# Substitutions in a minibinder against an NlpC/P60 domain-containing protein

The target was an NlpC/P60 domain-containing protein from Alphaproteobacteria.

Target sequence: MRALDDVHIANAARRWLGTPYRHQASCLGHGADCLGVIRGVWREVVGEEPQALPPYAPGWARGGDAGALGEAAARWLERETGPQDPPPPGRVLLFRLARQGPITHCGIMVEGGGFVHAYQNRAVTLSRFGRYWQARLAGVFRFPLTEG

Starting binder sequence: MSETEEEIIFLKGQVDRLFYEIRDLSEEAARSGGGEARRLLRRVKDLRSDMKETIEIIEENKAELDR

Co-folded model of the target and the binder:
């Protein structure tokens, strides 16, 4: 495991700060939702996005899209099973915004105990990984980086 | 606005959402019978616990601002 990859991923995520919120968008500086930030970092650090992501409705927890975020993460990211207090920088965090509900939110951990994410009615922002978000954490994943 | 102040605003929004969801589920439970009423009331109990914890976090953040 390489610390430079973690720093690179965290720096890539920070570039999205201030990007306006827009559902299903992934356009640096112009629009993103929470998955859109993950997709943008993927393009920079992994390569081409997986093509199989279906369209999804706003308010993911309500339609037929429940569980789609967790399924995508399990398919394309590597789940971490070790100690996660706090997750290291560069990790993708998945959350249940309703603690007993489906996985509906995501972000990327950065240095200093915070994570980068987007949610409705706000631009991409940095939030501390405090008690509210810790209680809602549903999974920690890393990007599948290839060693040469 | 500080990161703590922004978090308080966000959390107050979550409390509002929980309040209306609890109200709506409680009303539905009152119109329901047997097992469905029990299922809905278990969800209400979970949501009330979530709301209590969220209010506690708001109070913690407010105390942080006063320091």
């Amino acid at each position: 495991m390489r610390a430079l990859d973690d720093v690179h991923i965290a720096n890539a995520a920070r570039r999205w700060l201030g990007t306006p919120y827009r559902h299903q968008a992934s356009c640096l500086g112009h629009g993103a939702d929470c998955l859109g930030v993950i997709r943008g970092v993927w393009r920079e650090v992994v390569g081409e996005e997986p093509q199989a992501l279906p369209p999804y409705a706003p308010g993911w927890a309500r339609g037929g899209d429940a569980g789609a975020l967790g399924e995508a993460a399990a398919r394309w990211l590597e789940r971490e099973t070790g100690p996660q207090d706090p997750p290291p920088p560069g990790r993708v965090l998945l959350f249940r915004l309703a603690r007993q509900g489906p996985i509906t939110h995501c972000g990327i951990m950065v240095e200093g105990g915070g994570f980068v994410h987007a949610y409705q009615n706000r631009a991409v922002t940095l939030s501390r990984f405090g008690r509210y978000w810790q209680a809602r954490l549903a999974g920690v994943f890393r990007f599948p980086l290839t060693e040469g | 606005m500080s990161e703590t102040e922004e978090e308080i605003i966000f959390l107050k929004g979550q409390v509002d959402r929980l309040f209306y969801e609890i109200r709506d589920l409680s009303e539905e439970a009152a119109r329901s019978g047997g097992g469905e009423a029990r299922r809905l009331l278990r969800r209400v109990k979970d949501l009330r616990s979530d709301m209590k914890e969220t209010i506690e976090i708001i109070e913690e953040n407010k105390a942080e601002l006063d320091r």

All structures and outcomes described here were computational predictions, and none was measured.

## Helix contacts with the target's arginines and aromatic residues

Trial 1 combined E to D at position 3 with E to P at position 53, and was predicted to diminish binding relative to the starting design, which remained the incumbent. In the binder's second helix, E53 had formed a salt bridge with target R99, whereas proline made no stable contact. Proline has no charge and no backbone amide hydrogen, so it may also have disturbed the helix, in keeping with the loss of bridges from binder E56 and E64 to target R131 and R128. In the binder's N-terminal loop, position 3 gave up only marginal contact with target L126 and R128. The effects of the two substitutions could not be separated.

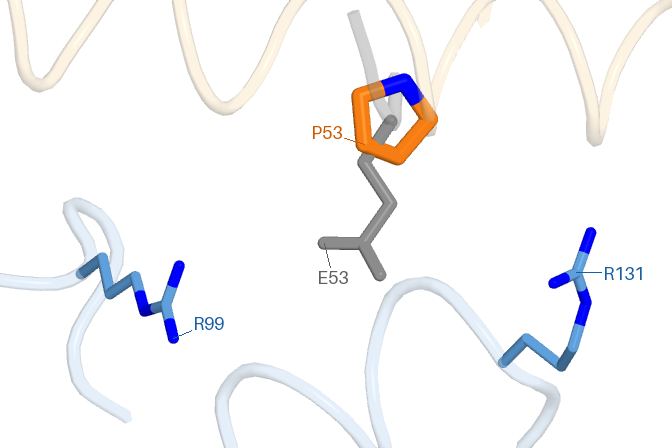
E to P at binder position 53, with the old side chain in gray, the new one in orange, and target R99 and R131 in blue. Dashes in these pictures mark polar contacts in a single prediction; a bond that most other predictions lack is treated as absent in the text.

Trial 2 introduced E to M at position 7 and L to F at position 18, a pair that was predicted to boost binding and became the incumbent. Both sites lay in the first helix. Binder position 7 exchanged a salt bridge with target R128 for packing against target Y132 and W133, while binder F18 reached target A98, which leucine had not engaged. Binder D50 also gained contacts with target A98 and R99, although binder N61 lost its hydrogen bond to target R128. Added nonpolar contact plausibly helped, but this trial alone did not show which site mattered.

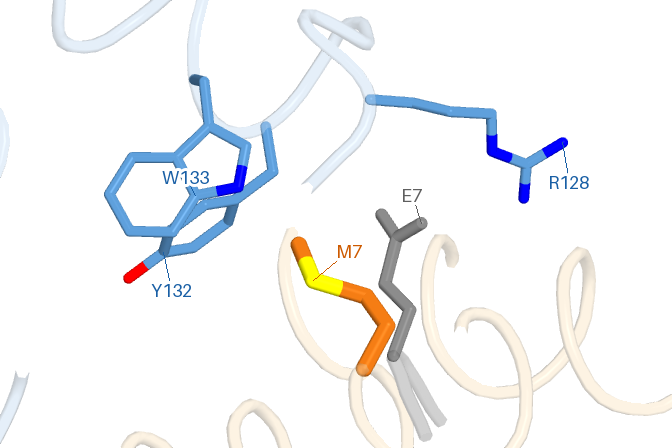
E to M at binder position 7, with target R128, Y132 and W133.

In trial 3, F to T at position 10 was predicted to be severely damaging and was discarded. Binder F10, in the first helix, had rested against an aromatic cluster formed by target Y119, Y132 and W133. The variant could not be placed reliably on the target, so its contacts were unknown. A small, polar threonine probably could not replace the broad surface of the ring.

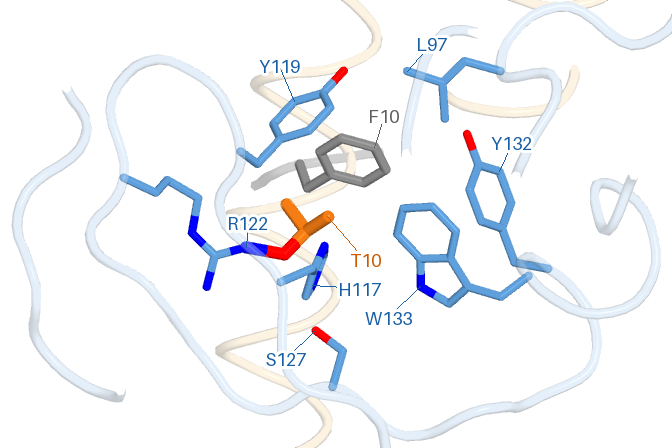
F to T at binder position 10, with target residues including Y119, Y132 and W133.

Trial 4, M to D at position 7, was predicted to be advantageous and was carried forward alongside F18. Aspartate gave up methionine's packing against target Y132 and W133 and restored a salt bridge with target R128. Binder T54 also settled against target Y132, while binder E3 lost a hydrogen bond to the backbone of target R128 and binder D50 lost its bridge to target R99. A short acid apparently suited this site beside an arginine better than a flexible nonpolar chain, which suggested that methionine had not been essential to the earlier gain.

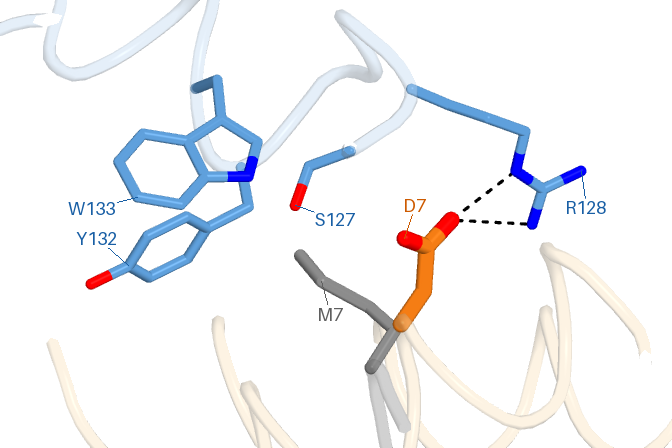
M to D at binder position 7, with target S127, R128, Y132 and W133.

Trial 5 tested F to W at position 10, which was predicted to diminish binding sharply and was not kept. Tryptophan still met target Y119, Y132 and W133 and additionally reached target L97, while binder Q14 gained packing against target Y132. These contacts did not explain the outcome. One possibility was that the larger ring fitted poorly into a space well matched to phenylalanine.

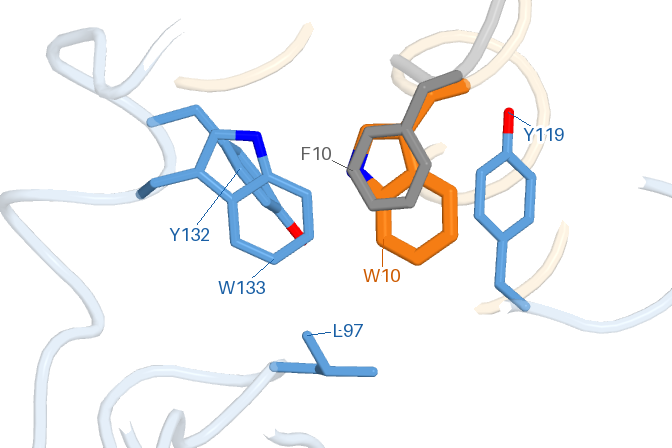
F to W at binder position 10, with target L97, Y119, Y132 and W133.

In trial 6, Q to D at position 14 was predicted to be damaging, leaving the incumbent unchanged. At this first-helix site, aspartate preserved glutamine's hydrogen bond to target Y132, packed against that residue and added a salt bridge with target R136. However, binder E6 lost its bridge to target R122, and binder D50 lost contact with target A98. Those losses, or the cost of partly burying a charge beside an aromatic ring, may have outweighed the new ion pair.

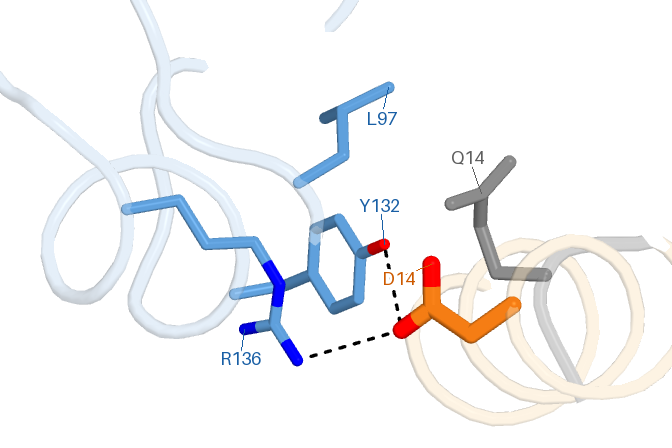
Q to D at binder position 14, with target L97, Y132 and R136.

## The flanks of the helical interface

Trial 7 paired S to K at position 2 with E to Q at position 6; it was predicted to diminish binding and was set aside. Neither residue at binder position 2 made lasting contact with the target. Binder E6 had formed a salt bridge with target R122, and the similarly sized but neutral glutamine held no stable contact. Loss of that charge was a plausible cause, although an added lysine facing an arginine-rich surface could also have contributed.

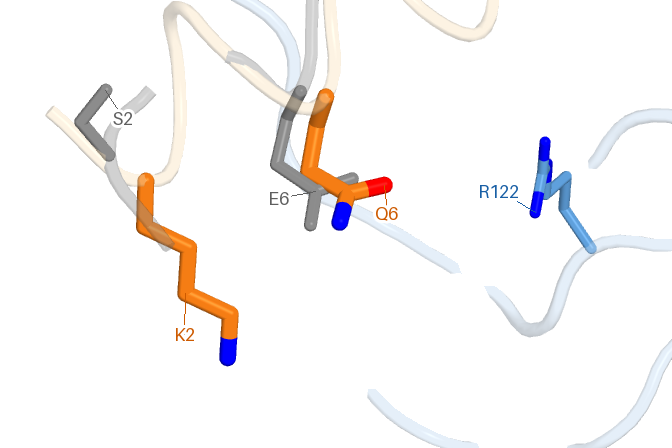
E to Q at binder position 6 and S to K at position 2, with target R122.

Trial 8, E to S at position 21, was predicted to be tolerated, with essentially no change, and the incumbent was retained. Binder E21 had only grazed target R62, and serine made no persistent contact. The acid therefore seemed to contribute little at this edge of the interface.

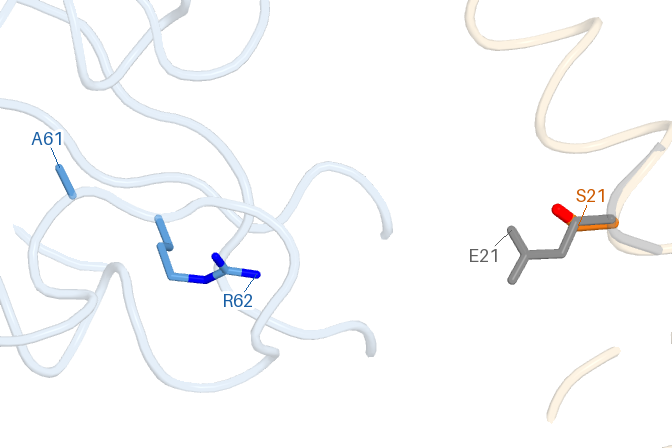
E to S at binder position 21, with target A61 and R62.

In trial 9, I to Q at position 57 and E to W at position 64 were together predicted to be damaging, and neither was kept. In the second helix, binder I57 had lain against target R131 and Y132, but glutamine retained only the tyrosine contact. Binder E64 had paired with target R128, whereas tryptophan found no stable partner. Binder E3, T4 and D7 also lost interactions with that arginine. New contacts with target Y119, L126 and S127 apparently did not compensate, although the share of each substitution remained unresolved.

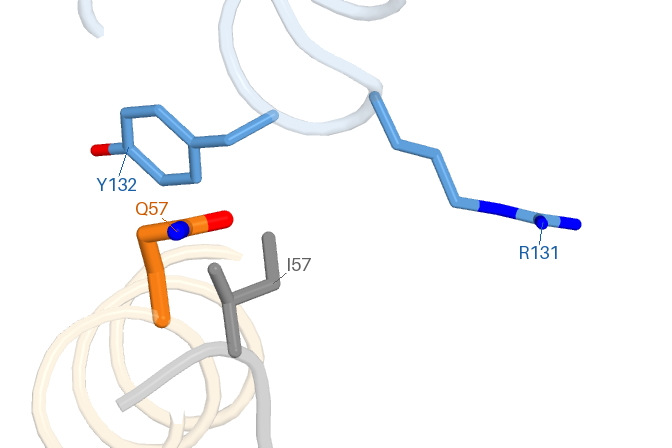
I to Q at binder position 57, with target R131 and Y132.

Trial 10, F to L at position 18, was predicted to diminish binding greatly, so phenylalanine stayed. The return to leucine removed this position's contact with target A98. Binder D50 also lost its packing against target A98 and its hydrogen bond to the backbone of target R99, and binder Q14 lost its hydrogen bond to target Y132. This reversion isolated the value of F18, whose longer, rigid side chain probably helped to seat neighboring binder residues as well as reaching the target loop itself.

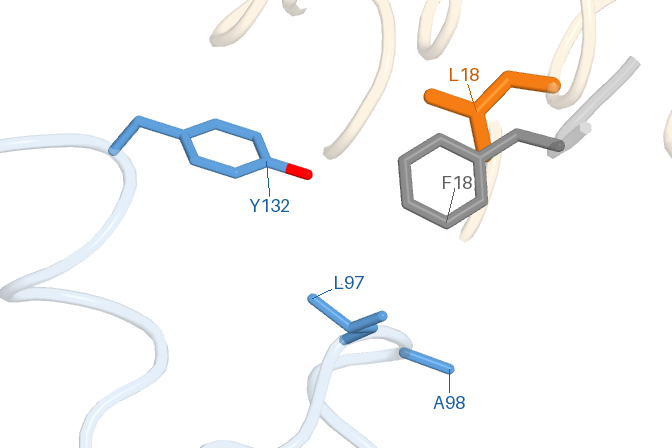
F to L at binder position 18, with target L97, A98 and Y132.

## The N-terminal loop and the helical faces

Trial 11 combined S to D at position 2 with E to V at position 3, and was predicted to boost binding, giving a new incumbent. Binder S2 had made no stable contact and E3 had leaned on target R128; their replacements only brushed that arginine. The larger change was at binder M1, which formed a backbone-to-backbone hydrogen bond with target G112 and packed against target L126 and S127. Binder T4 lost its hydrogen bond to target R128, and binder D7 its salt bridge. The pair may thus have acted indirectly, by repositioning the N terminus.

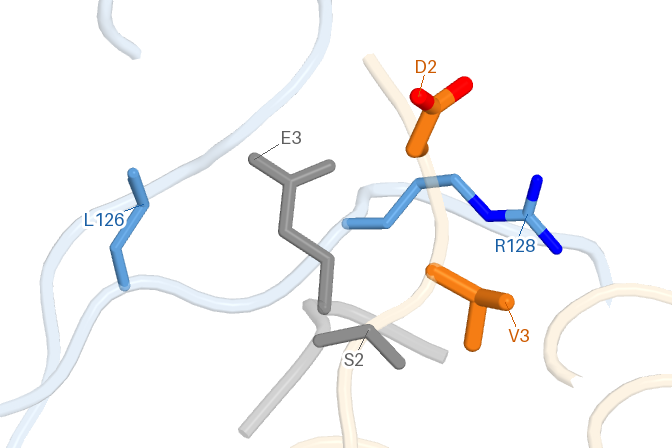
E to V at binder position 3 and S to D at position 2, with target L126 and R128.

In trial 12, V to E at position 3 together with F to L at position 10 was predicted to be highly damaging and was discarded. Leucine kept contact with target Y119 and W133 but not Y132. Binder E3, T4 and D7 recovered their interactions with target R128, while binder M1 lost those with target G112, L126 and S127. Both poorer filling of the aromatic cluster and release of the N terminus could have contributed.

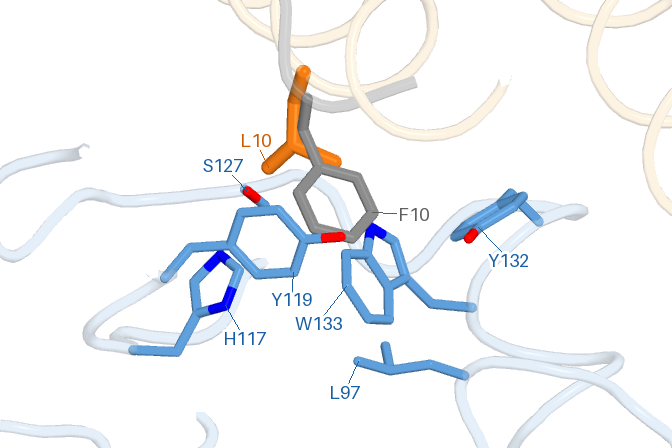
F to L at binder position 10, with target residues including Y119, Y132 and W133.

Trial 13 introduced D to G at position 2 and R to Q at position 17, which were predicted to diminish binding and were not adopted. Glycine, like aspartate, only skimmed target R128, and glutamine lost the faint contact of binder R17 with target L97. Binder E6 no longer packed against target T125, but binder S49 and D50 gained polar interactions with target R99. The contacts offered no clear explanation, though glycine may have loosened the terminal loop.

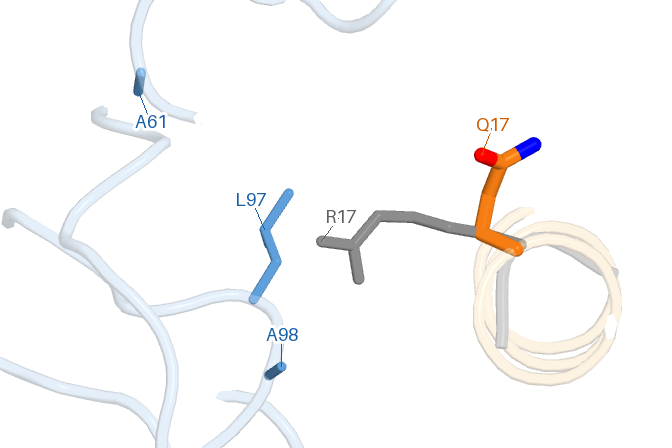
R to Q at binder position 17, with target A61, L97 and A98.

In trial 14, E to Q at position 53 and T to N at position 54 were predicted to be strongly damaging, and the incumbent stood. By then, binder E53 had formed salt bridges with target R99, R131 and R136; glutamine offered only a hydrogen bond to R136. Binder T54 had packed against target Y132, whereas asparagine made only glancing contact with Y132 and R136. Binder M1 also shifted from its site toward target R131. Removing a charge from among arginines was a likely contributor, consistent with trial 1, although position 53 was never changed alone.

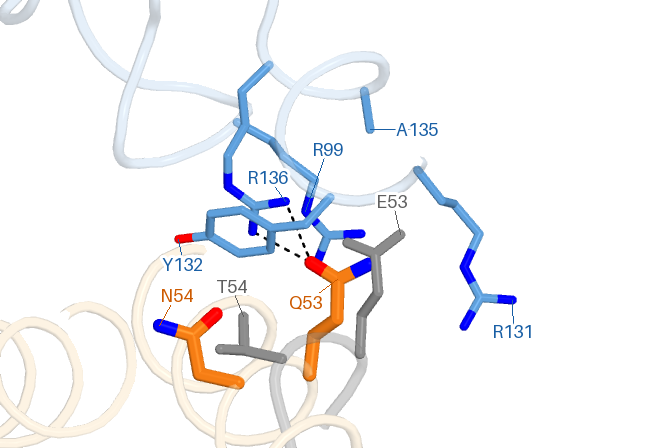
E to Q at binder position 53 and T to N at position 54, with target R99, R131, Y132, A135 and R136.

Trial 15 paired M to I at position 1 with D to F at position 46; it was predicted to diminish binding and was not kept. Isoleucine preserved the backbone hydrogen bond to target G112, but its packing moved from target G113 and S127 to G112 and G114. In the second helix, binder F46 lay against target Q100 as aspartate had, and binder N61 lost a hydrogen bond to target R128. Either a poorer fit of the branched terminal residue or a nonpolar ring beside a polar loop might have been responsible.

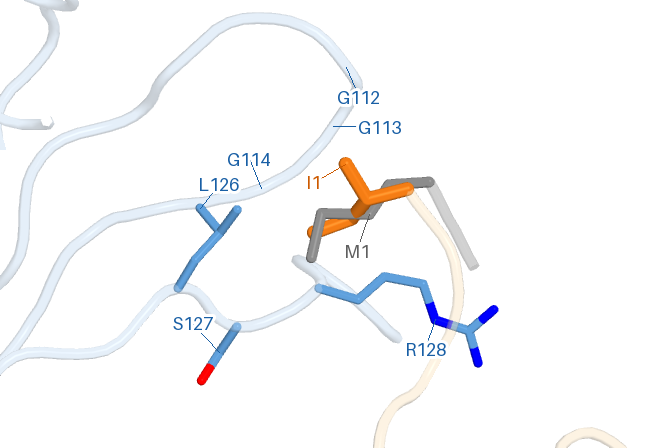
M to I at binder position 1, with target G112, G113, G114, L126, S127 and R128.

Trial 16, I to T at position 9, was predicted to be tolerated without appreciable gain, so isoleucine remained. Binder I9 had made only slight contact with target Y119 and R122, and threonine made none that persisted. Although adjacent to binder F10, this side chain appeared to matter little to the interface.

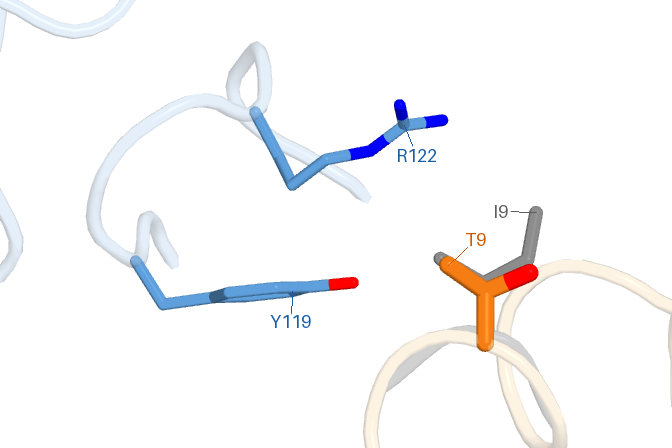
I to T at binder position 9, with target Y119 and R122.

In trial 17, M to F at position 1 and D to T at position 46 were predicted to be damaging and were not adopted. Phenylalanine spread across target G112 to G114 and L126 to R128, but the backbone hydrogen bond to G112 was lost. Threonine, like aspartate, packed against target Q100. The missing hydrogen bond could not account for trial 15, which had retained it. Both trials replaced binder M1 and removed the charge of binder D46, so either change could have underlain both results.

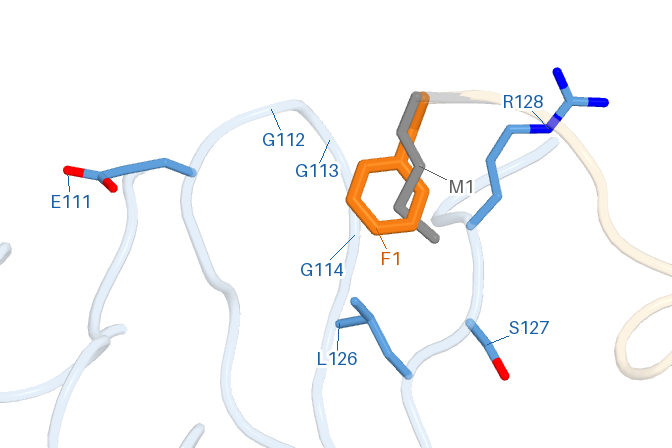
M to F at binder position 1, with target E111 to G114 and L126 to R128.

## The whole interface

The best design overall was the incumbent from trial 11. It carried S to D at position 2, E to V at position 3, E to D at position 7 and L to F at position 18. Together these were predicted to boost binding greatly over the starting design, and the interface was modelled with confidence.

Final binder sequence: MDVTEEDIIFLKGQVDRFFYEIRDLSEEAARSGGGEARRLLRRVKDLRSDMKETIEIIEENKAELDR

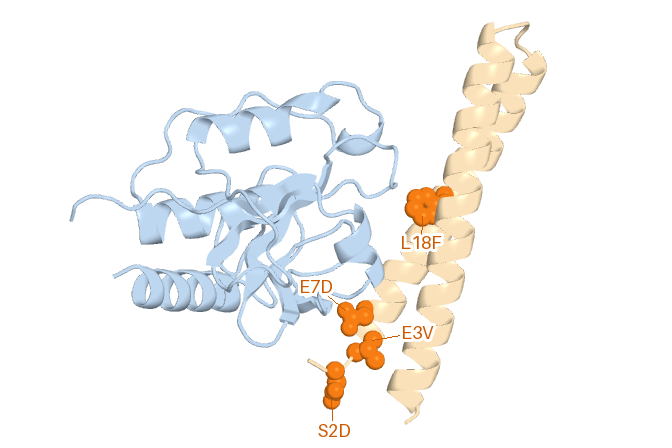
The whole final complex, with the target in pale blue, the binder in pale orange and the side chains that differ from the start as orange spheres.

The predictions favored a closely fitted nonpolar center. Phenylalanine was preferred at binder position 10, against target Y119, Y132 and W133, and at position 18, against target A98; single substitutions supported both. Binder L11, T54 and I57 packed around target Y132, and neutral glutamine was preferred to aspartate as its hydrogen-bond partner at position 14.

Around that center, the predictions favored acids facing the target's arginines: binder E6 toward R122, D7 and E64 near R128, D50 toward R136, E60 toward R131, and E53 among R99, R131 and R136. Only D7 was tested alone, and it ended with a hydrogen bond to the backbone of target R128 in place of its salt bridge. The favored N terminus combined M1, D2 and V3, laying methionine beside target G112 and L126 to R128, while binder positions 9 and 21 accepted smaller polar residues.

The predictions disfavored a smaller or larger side chain at binder position 10 and leucine at position 18. On the less certain evidence of paired substitutions, they also argued against proline in the second helix, replacing M1, and removing the acids at binder positions 6, 46, 53 and 64.